# Side-chain changes in a minibinder against an antibiotic biosynthesis monooxygenase

A β-sheet surface poses a twofold chemical problem: its exposed backbone needs hydrogen-bond partners, and its nonpolar side chains need cover that does not strand nearby charges. Here the sheet belonged to an antibiotic biosynthesis monooxygenase from Pseudomonadota, and the binder had 65 residues. All structures and binding outcomes were computed, and none was measured.

Target sequence: MTRDASYYTILVEFDLKPGCRTAFMPLMLENARSSLSDEPGCLVFDVLSRADDEERVVLYEVYRDKSAFDAHLRAPHFLSFDAAIGDYVAAKRVIELSMESPPSAVTM

Starting binder: QGEYEFPDYRIIFAYDKDGNIYVLVIDKNNKADIFKISKEKAEKILEKYLNKGYSKEDVVKAFKQ

This is the structural model for those sequences.
Amino acid sequence: MTRDASYYTILVEFDLKPGCRTAFMPLMLENARSSLSDEPGCLVFDVLSRADDEERVVLYEVYRDKSAFDAHLRAPHFLSFDAAIGDYVAAKRVIELSMESPPSAVTM
Amino acid sequence: QGEYEFPDYRIIFAYDKDGNIYVLVIDKNNKADIFKISKEKAEKILEKYLNKGYSKEDVVKAFKQ
């Protein structure tokens, strides 16, 4: 049993092509909804925008562990989302992080 | 430690493998200010600003410095 529960945290930054937010956001929101609904290991999936630029979308995701994130990458809803967004995205960056405390909705 | 919730905003802290802290200050409209700072600076700002009634704008300003 692990004494230090460390949650696998992902920040994803999308720089959208000009004018593509309206097409991108419904796809992103459906992916977020499906992740929370269908993946027991997906604990947080917040879809955010940078305060200084709405064309920069940020995902704050928390998974129970790395294995849960790997399962997310294989999920049908993620694969569909990933295949659909290429024309809207100018750049994507993934930042792998850790949290010392669990999200408020997770108890152990 | 990981997330602090206030009436009008929340603050999220996460760290990378090098010990840097990513700080997200998120308002009610899911608009985020994002900072990458040292652990030492994050600890100083936490001690000075958290639980003291500062506005989102004051907290963002502190992280920008």
């Amino acid at each position: 049993m692990t004494r230090d529960a460390s949650y696998y945290t992902i920040l994803v930054e999308f720089d959208l092509k000009p004018g593509c937010r309206t097409a991108f956001m419904p796809l992103m929101l459906e992916n977020a909804r499906s992740s929370l609904s269908d993946e027991p290991g997906c604990l947080v999936f917040d879809v955010l925008s940078r305060a200084d630029d709405e064309e920069r979308v940020v995902l704050y995701e928390v998974y129970r562990d790395k294995s849960a994130f790997d399962a997310h990458l294989r999920a049908p809803h993620f694969l569909s989302f990933d295949a659909a967004i290429g024309d809207y995205v100018a750049a994507k960056r993934v930042i792998e992080l850790s949290m010392e405390s669990p999200p408020s909705a997770v108890t152990m | 430690q990981g997330e602090y919730e206030f009436p009008d905003y929340r603050i999220i802290f996460a760290y990378d493998k090098d010990g840097n802290i990513y700080v997200l200050v998120i308002d009610k409209n899911n608009k985020a200010d994002i900072f990458k700072i040292s652990k030492e600076k994050a600890e100083k700002i936490l001690e000075k600003y958290l639980n003291k009634g500062y506005s989102k704008e004051d907290v963002v300003k502190a992280f920008k410095q």

In the starting model, binder Y15 paired with the backbone of target S98, and binder N30 and A32 with that of S49. Binder side chains covered target L11, L48, V58, Y60 and L97. Below, changed residues belong to the binder and their partners to the target.

## Y15F+I26E

Y15F+I26E was predicted to be strongly affinity-reducing. The binder adopted a different pose, with strand position 15 leaving S98, M99 and E100 for S49, A51 and E54. I26 had covered L48, whereas E26 lay near the like-charged E13. Replacing a nonpolar contact with a carboxylate may have destabilized the original pose, and the starting design was kept.

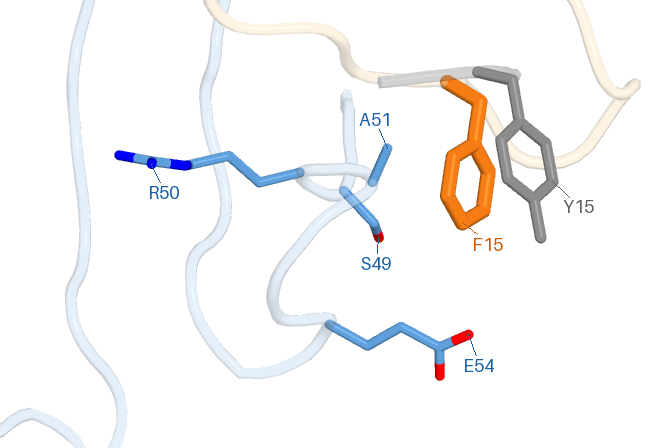
Y15F near target S49, R50, A51 and E54, with the old binder laid onto the new pose (old side chain gray, new orange, target blue). The close-ups each come from a single predicted structure, whose polar contacts are dashed; the discussion ignores those that don't recur across predictions.

## G2N+Y15R

The modelled affinity of G2N+Y15R rose above that of the starting design. Loop residue G2 had only grazed the target, but N2 hydrogen-bonded to Y60 and rested on M99. R15 preserved the backbone bond to S98 and added a salt bridge to E100, whose backbone now paired with binder F13. Either polar addition could have helped, and both changes were carried forward.

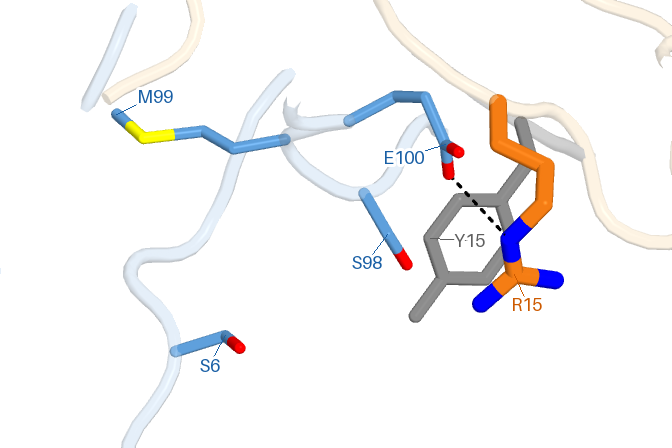
Y15R with target S6, S98, M99 and E100.

## Q1N+A14Y

Mutant Q1N+A14Y was computed to be sharply affinity-lowering. N1 lost the terminal backbone bond to S101. In the second strand, Y14 reached L11 as well as L97, but binder N2 and F13 lost their hydrogen bonds to Y60 and E100. The rigid ring may have been too bulky between the sheets.

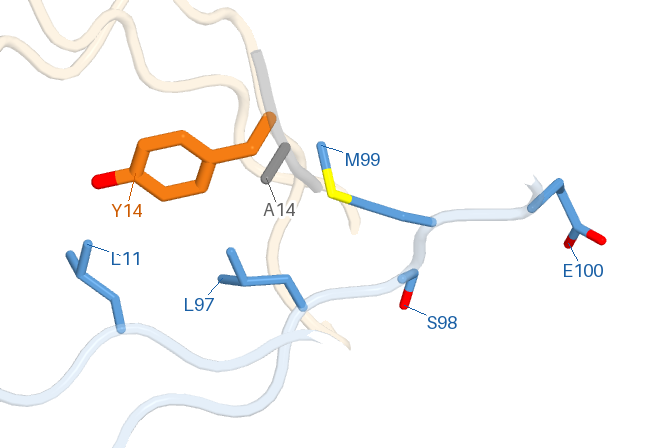
A14Y with target L11, L97, S98, M99 and E100.

## I34V+L50I

The prediction for I34V+L50I was affinity-neutral, and neither change was kept. The shorter V34, in the fourth strand, retained R50 but no longer reached V58, while loop position 50 let go of V106. Both lost contacts appeared dispensable.

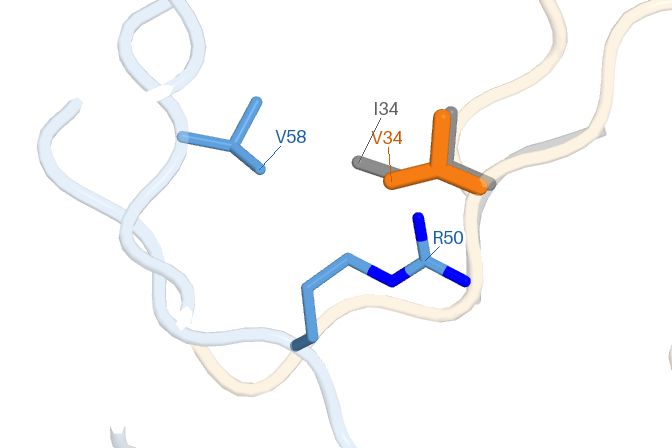
I34V with target R50 and V58.

## Q1Y+I34W

The expected affinity of Q1Y+I34W sank below that of the best design so far. Y1 lost the S101 bond. W34 abandoned R50 and V58 to lie against L11 and I95 and hydrogen-bond to E13. The pose shifted, again breaking the bonds from binder N2 to Y60 and from F13 to E100, possibly to accommodate the indole.

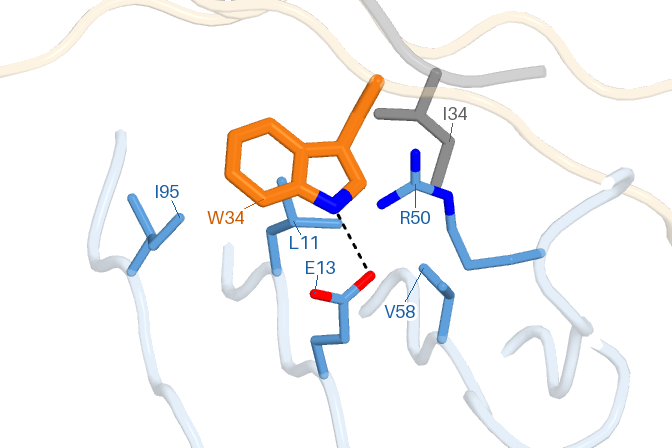
I34W with target L11, E13, R50, V58 and I95.

## Q1E+N30I+A32V+D33E

Mutant Q1E+N30I+A32V+D33E was modelled as affinity-lowering. E1 lost the S101 bond. In the fourth strand, however, I30 and V32 preserved the backbone pairing, V32 added R50 and V58 to its L48 contact, and E33 settled against A51. These mostly retained or expanded contacts did not explain the decline.

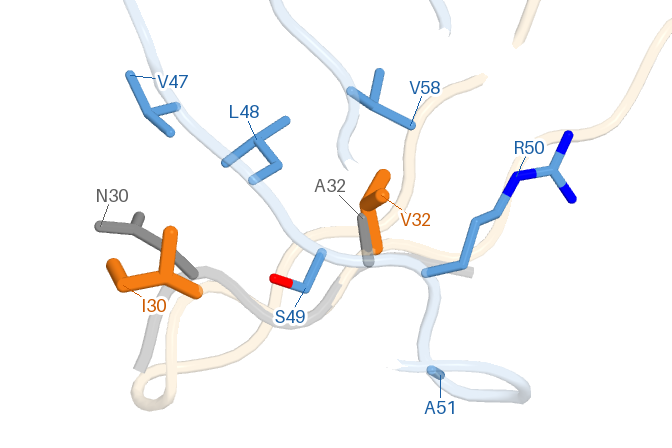
A32V and N30I with target V47, L48, S49, R50, A51 and V58.

## Q1S+Y22H+A32V+N51A

For Q1S+Y22H+A32V+N51A, the computed outcome was affinity-neutral, and the mutant was set aside. V32 again reached R50 and V58. Meanwhile H22, in the third strand, lost L11, and S1 and A51 lost hydrogen bonds to S101 and V106, respectively. Gains and losses may have cancelled, but the S101 bond was evidently not essential.

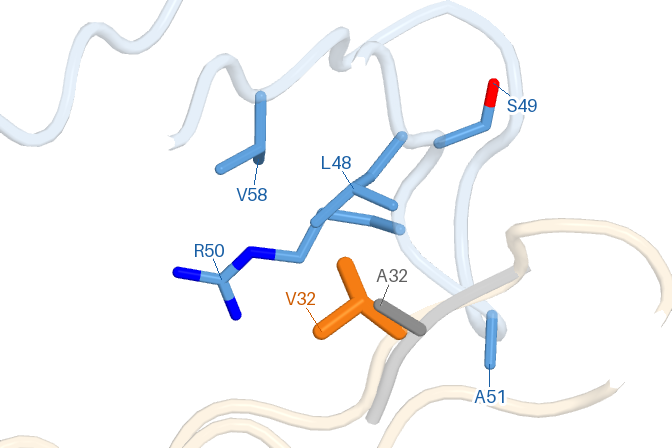
A32V with target L48, S49, R50, A51 and V58.

## E43Q+L50M

The predicted affinity of E43Q+L50M stayed level with the best design so far, which was retained. Helix residue Q43 lay against P103 as the glutamate had, suggesting that removing the charge mattered little. M50 lost V106, as I50 had.

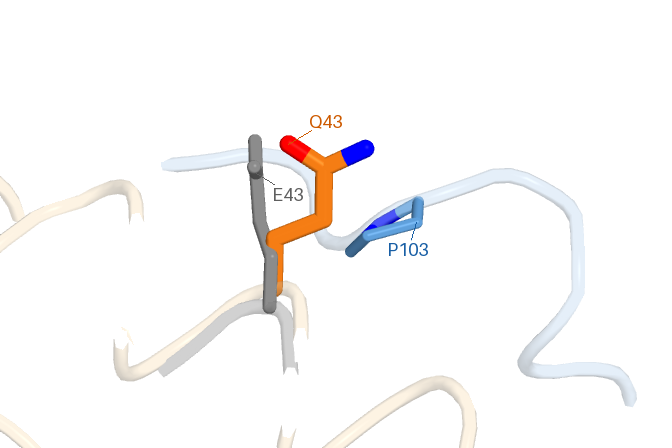
E43Q with target P103.

## A14L+L46F

Mutant A14L+L46F was predicted to be affinity-enhancing. Alanine had touched only L97, whereas L14 also reached L11 and Y60, plausibly filling space without the bulk of tyrosine. In the helix, L46 had merely brushed the target's proline-rich tail, but F46 rested on P102, a pairing that suits aromatic rings. Both changes were adopted, their contributions unresolved.

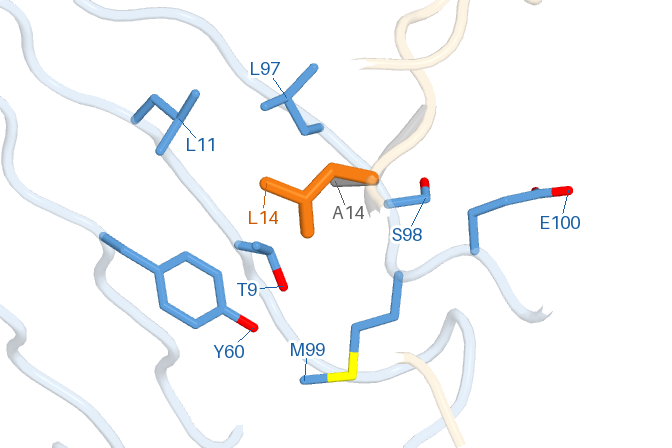
A14L with target T9, L11, Y60, L97, S98, M99 and E100.

## I11V+Y22I+A32V+E43Y

The prediction for I11V+Y22I+A32V+E43Y was affinity-enhancing, and all four changes were kept. Y43 extended the helix contact from P103 to P102 and E100, also hydrogen-bonding to the latter, although binder K39 lost its E100 salt bridge. V32 again added R50 and V58, I22 retained only L97, and position 11 remained out of contact. Tyrosine's combination of ring and hydroxyl offered a plausible explanation, but was not tested alone.

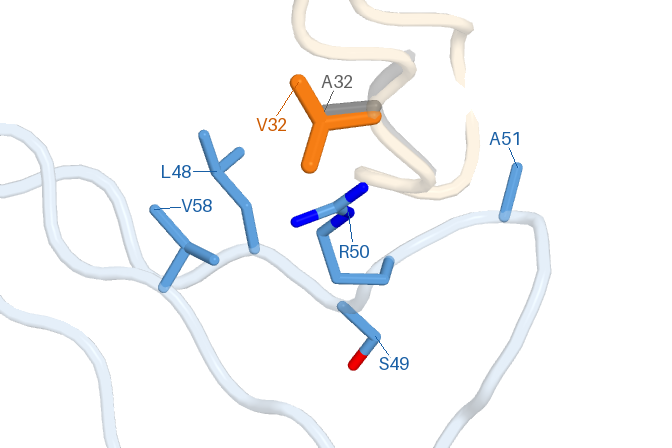
A32V with target L48, S49, R50, A51 and V58.

## I34L+E40L

The modelled affinity of I34L+E40L matched that of the best design so far, and neither change was adopted. L34 gave up packing on R50 and V58 and only skimmed the target, perhaps tolerably because binder V32 covered both. Helix position 40 made no steady contact either way.

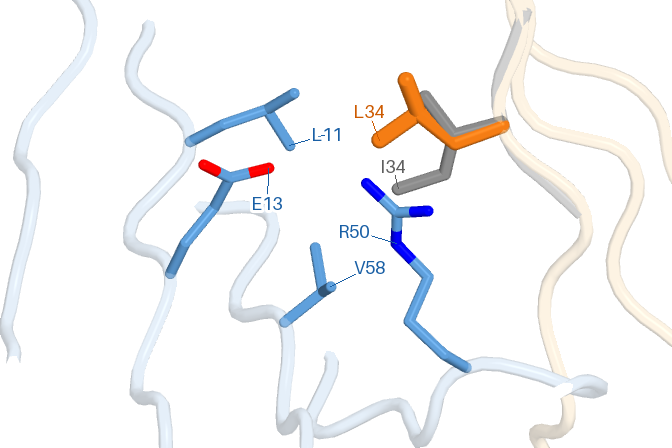
I34L with target L11, E13, R50 and V58.

## L14V+A42I+F46W+E47D

Mutant L14V+A42I+F46W+E47D was computed to be affinity-lowering. V14 still touched Y60 and L97, W46 kept P102 and gained a hydrogen bond to the P103 backbone, and I42 and D47 made no steady contact. However, binder Y43 lost E100 and I22 lost L97. A smaller strand residue or a bulkier helix may have disturbed these neighbors.

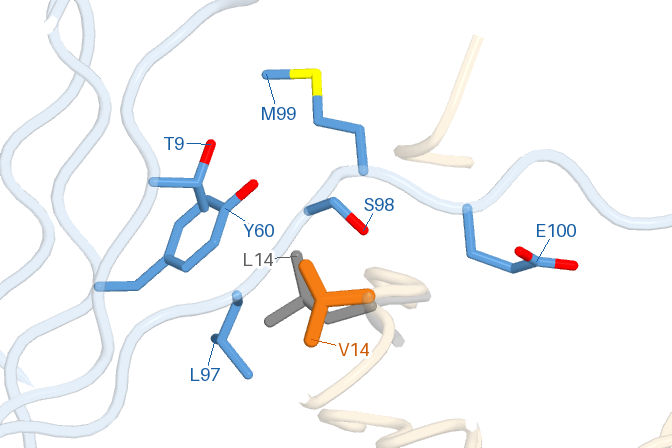
L14V with target T9, Y60, L97, S98, M99 and E100.

## Y4F+I12L

Y4F+I12L was predicted to be affinity-neutral and was not retained. F4, in the first strand, stayed on P102, suggesting that the hydroxyl was unnecessary. L12 covered Y60 as isoleucine had, although binder L24 lost that contact.

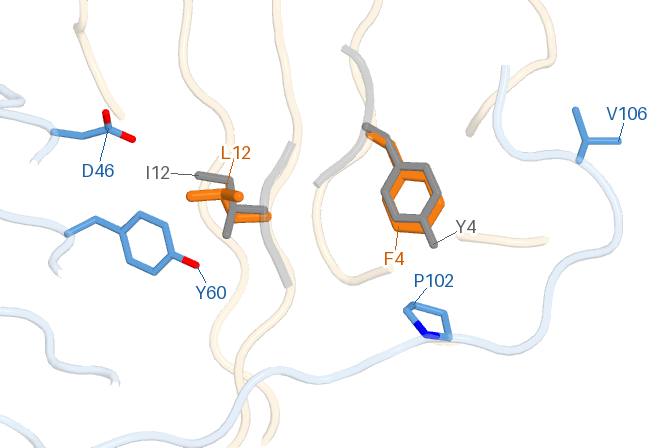
I12L and Y4F with target D46, Y60, P102 and V106.

## Y4R+L14I

The expected affinity of Y4R+L14I fell below that of the best design so far. R4 only grazed P102, where an aromatic ring had rested. I14 kept Y60 and L97, although its β-branched shape, shared with valine, may have fitted less well. Either change could have been responsible.

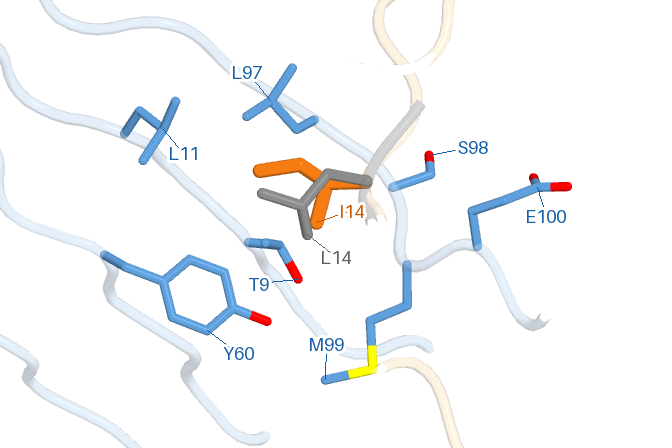
L14I with target T9, L11, Y60, L97, S98, M99 and E100.

## Y9V+E40S

Mutant Y9V+E40S was modelled as affinity-lowering. Neither strand position 9 nor helix position 40 steadily touched the target before or after. Binder K31 came near the like-charged target R21, but the contacts gave no clear explanation.

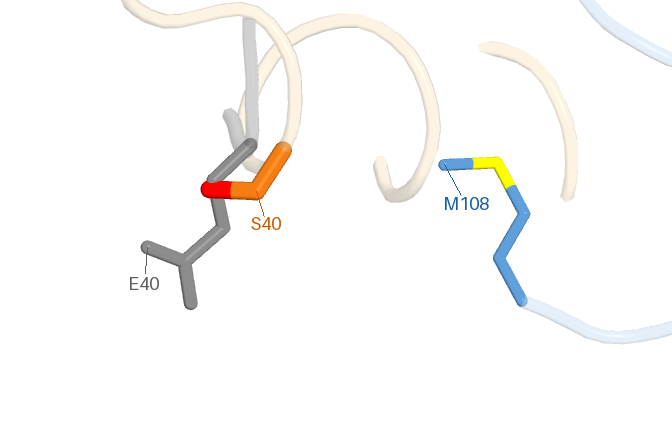
E40S with target M108.

## Q1E+Y4F+I22G+E47N

The computed outcome for Q1E+Y4F+I22G+E47N was affinity-neutral, so the best design so far stood. E1 kept the S101 bond this time, F4 kept P102, and N47 remained peripheral. G22 lost L97, but binder L14 still covered it and regained L11, perhaps compensating.

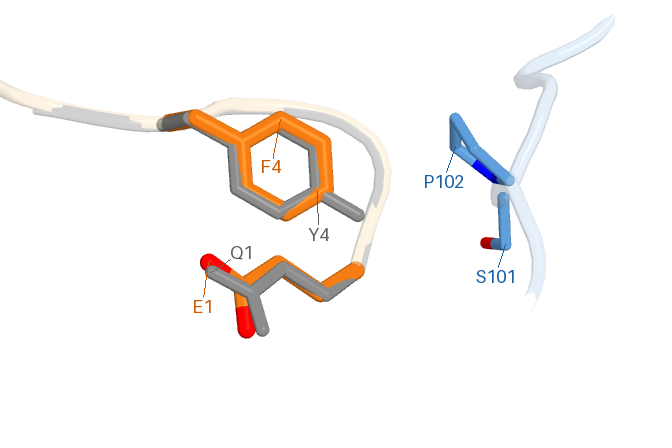
Q1E and Y4F with target S101 and P102.

## I12L+E47D

The predicted affinity of I12L+E47D stayed level, and neither change was kept. L12 again covered Y60 while binder L24 withdrew from it. D47, like the glutamate, only brushed A105.

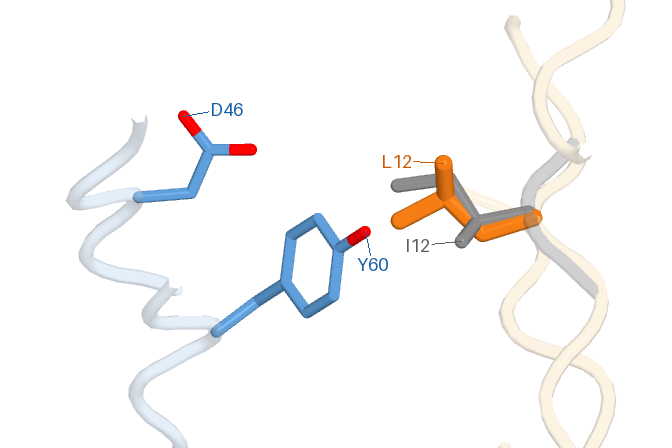
I12L with target D46 and Y60.

## The resulting design and the target's preferences

The best design overall carried G2N+I11V+A14L+Y15R+Y22I+A32V+E43Y+L46F. Its interface was confidently modelled, and its predicted binding far exceeded that of the start.

Final binder: QNEYEFPDYRVIFLRDKDGNIIVLVIDKNNKVDIFKISKEKAYKIFEKYLNKGYSKEDVVKAFKQ

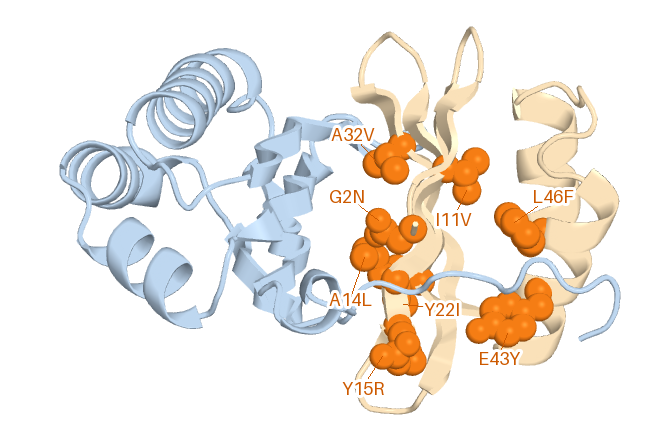
The final complex, with the target pale blue, the binder pale orange and side chains differing from the start as orange spheres.

Because changes came in groups, the preferences at single positions remain inferences. The predictions favored backbone pairing on both sides of the site: binder 13 and 15 with target E100 and S98, and binder 30 and 32 with target S49 and A51. Between these, they favored aliphatic side chains at binder 12, 14, 24, 26 and 32 over target L11, L48, V58, Y60 and L97. Leucine fared best at 14, and either leucine or isoleucine served at 12. Valine at 32 added contacts but accompanied mixed outcomes.

Around this core, the predictions favored aromatic rings at binder 4, 43 and 46 against target P102 and P103. They also favored polar partners: binder R15 and Y43 for target E100, and N2 for Y60. Binder R10, never varied, formed a salt bridge with target D46.

Binder positions 22 and 50 tolerated lost contacts, and 34 accepted other aliphatic residues. The substitutions to avoid, each seen only in mutants predicted to bind more weakly, included an acid at 26, tyrosine or β-branched residues at 14, tryptophan at 34 or 46, and arginine at 4.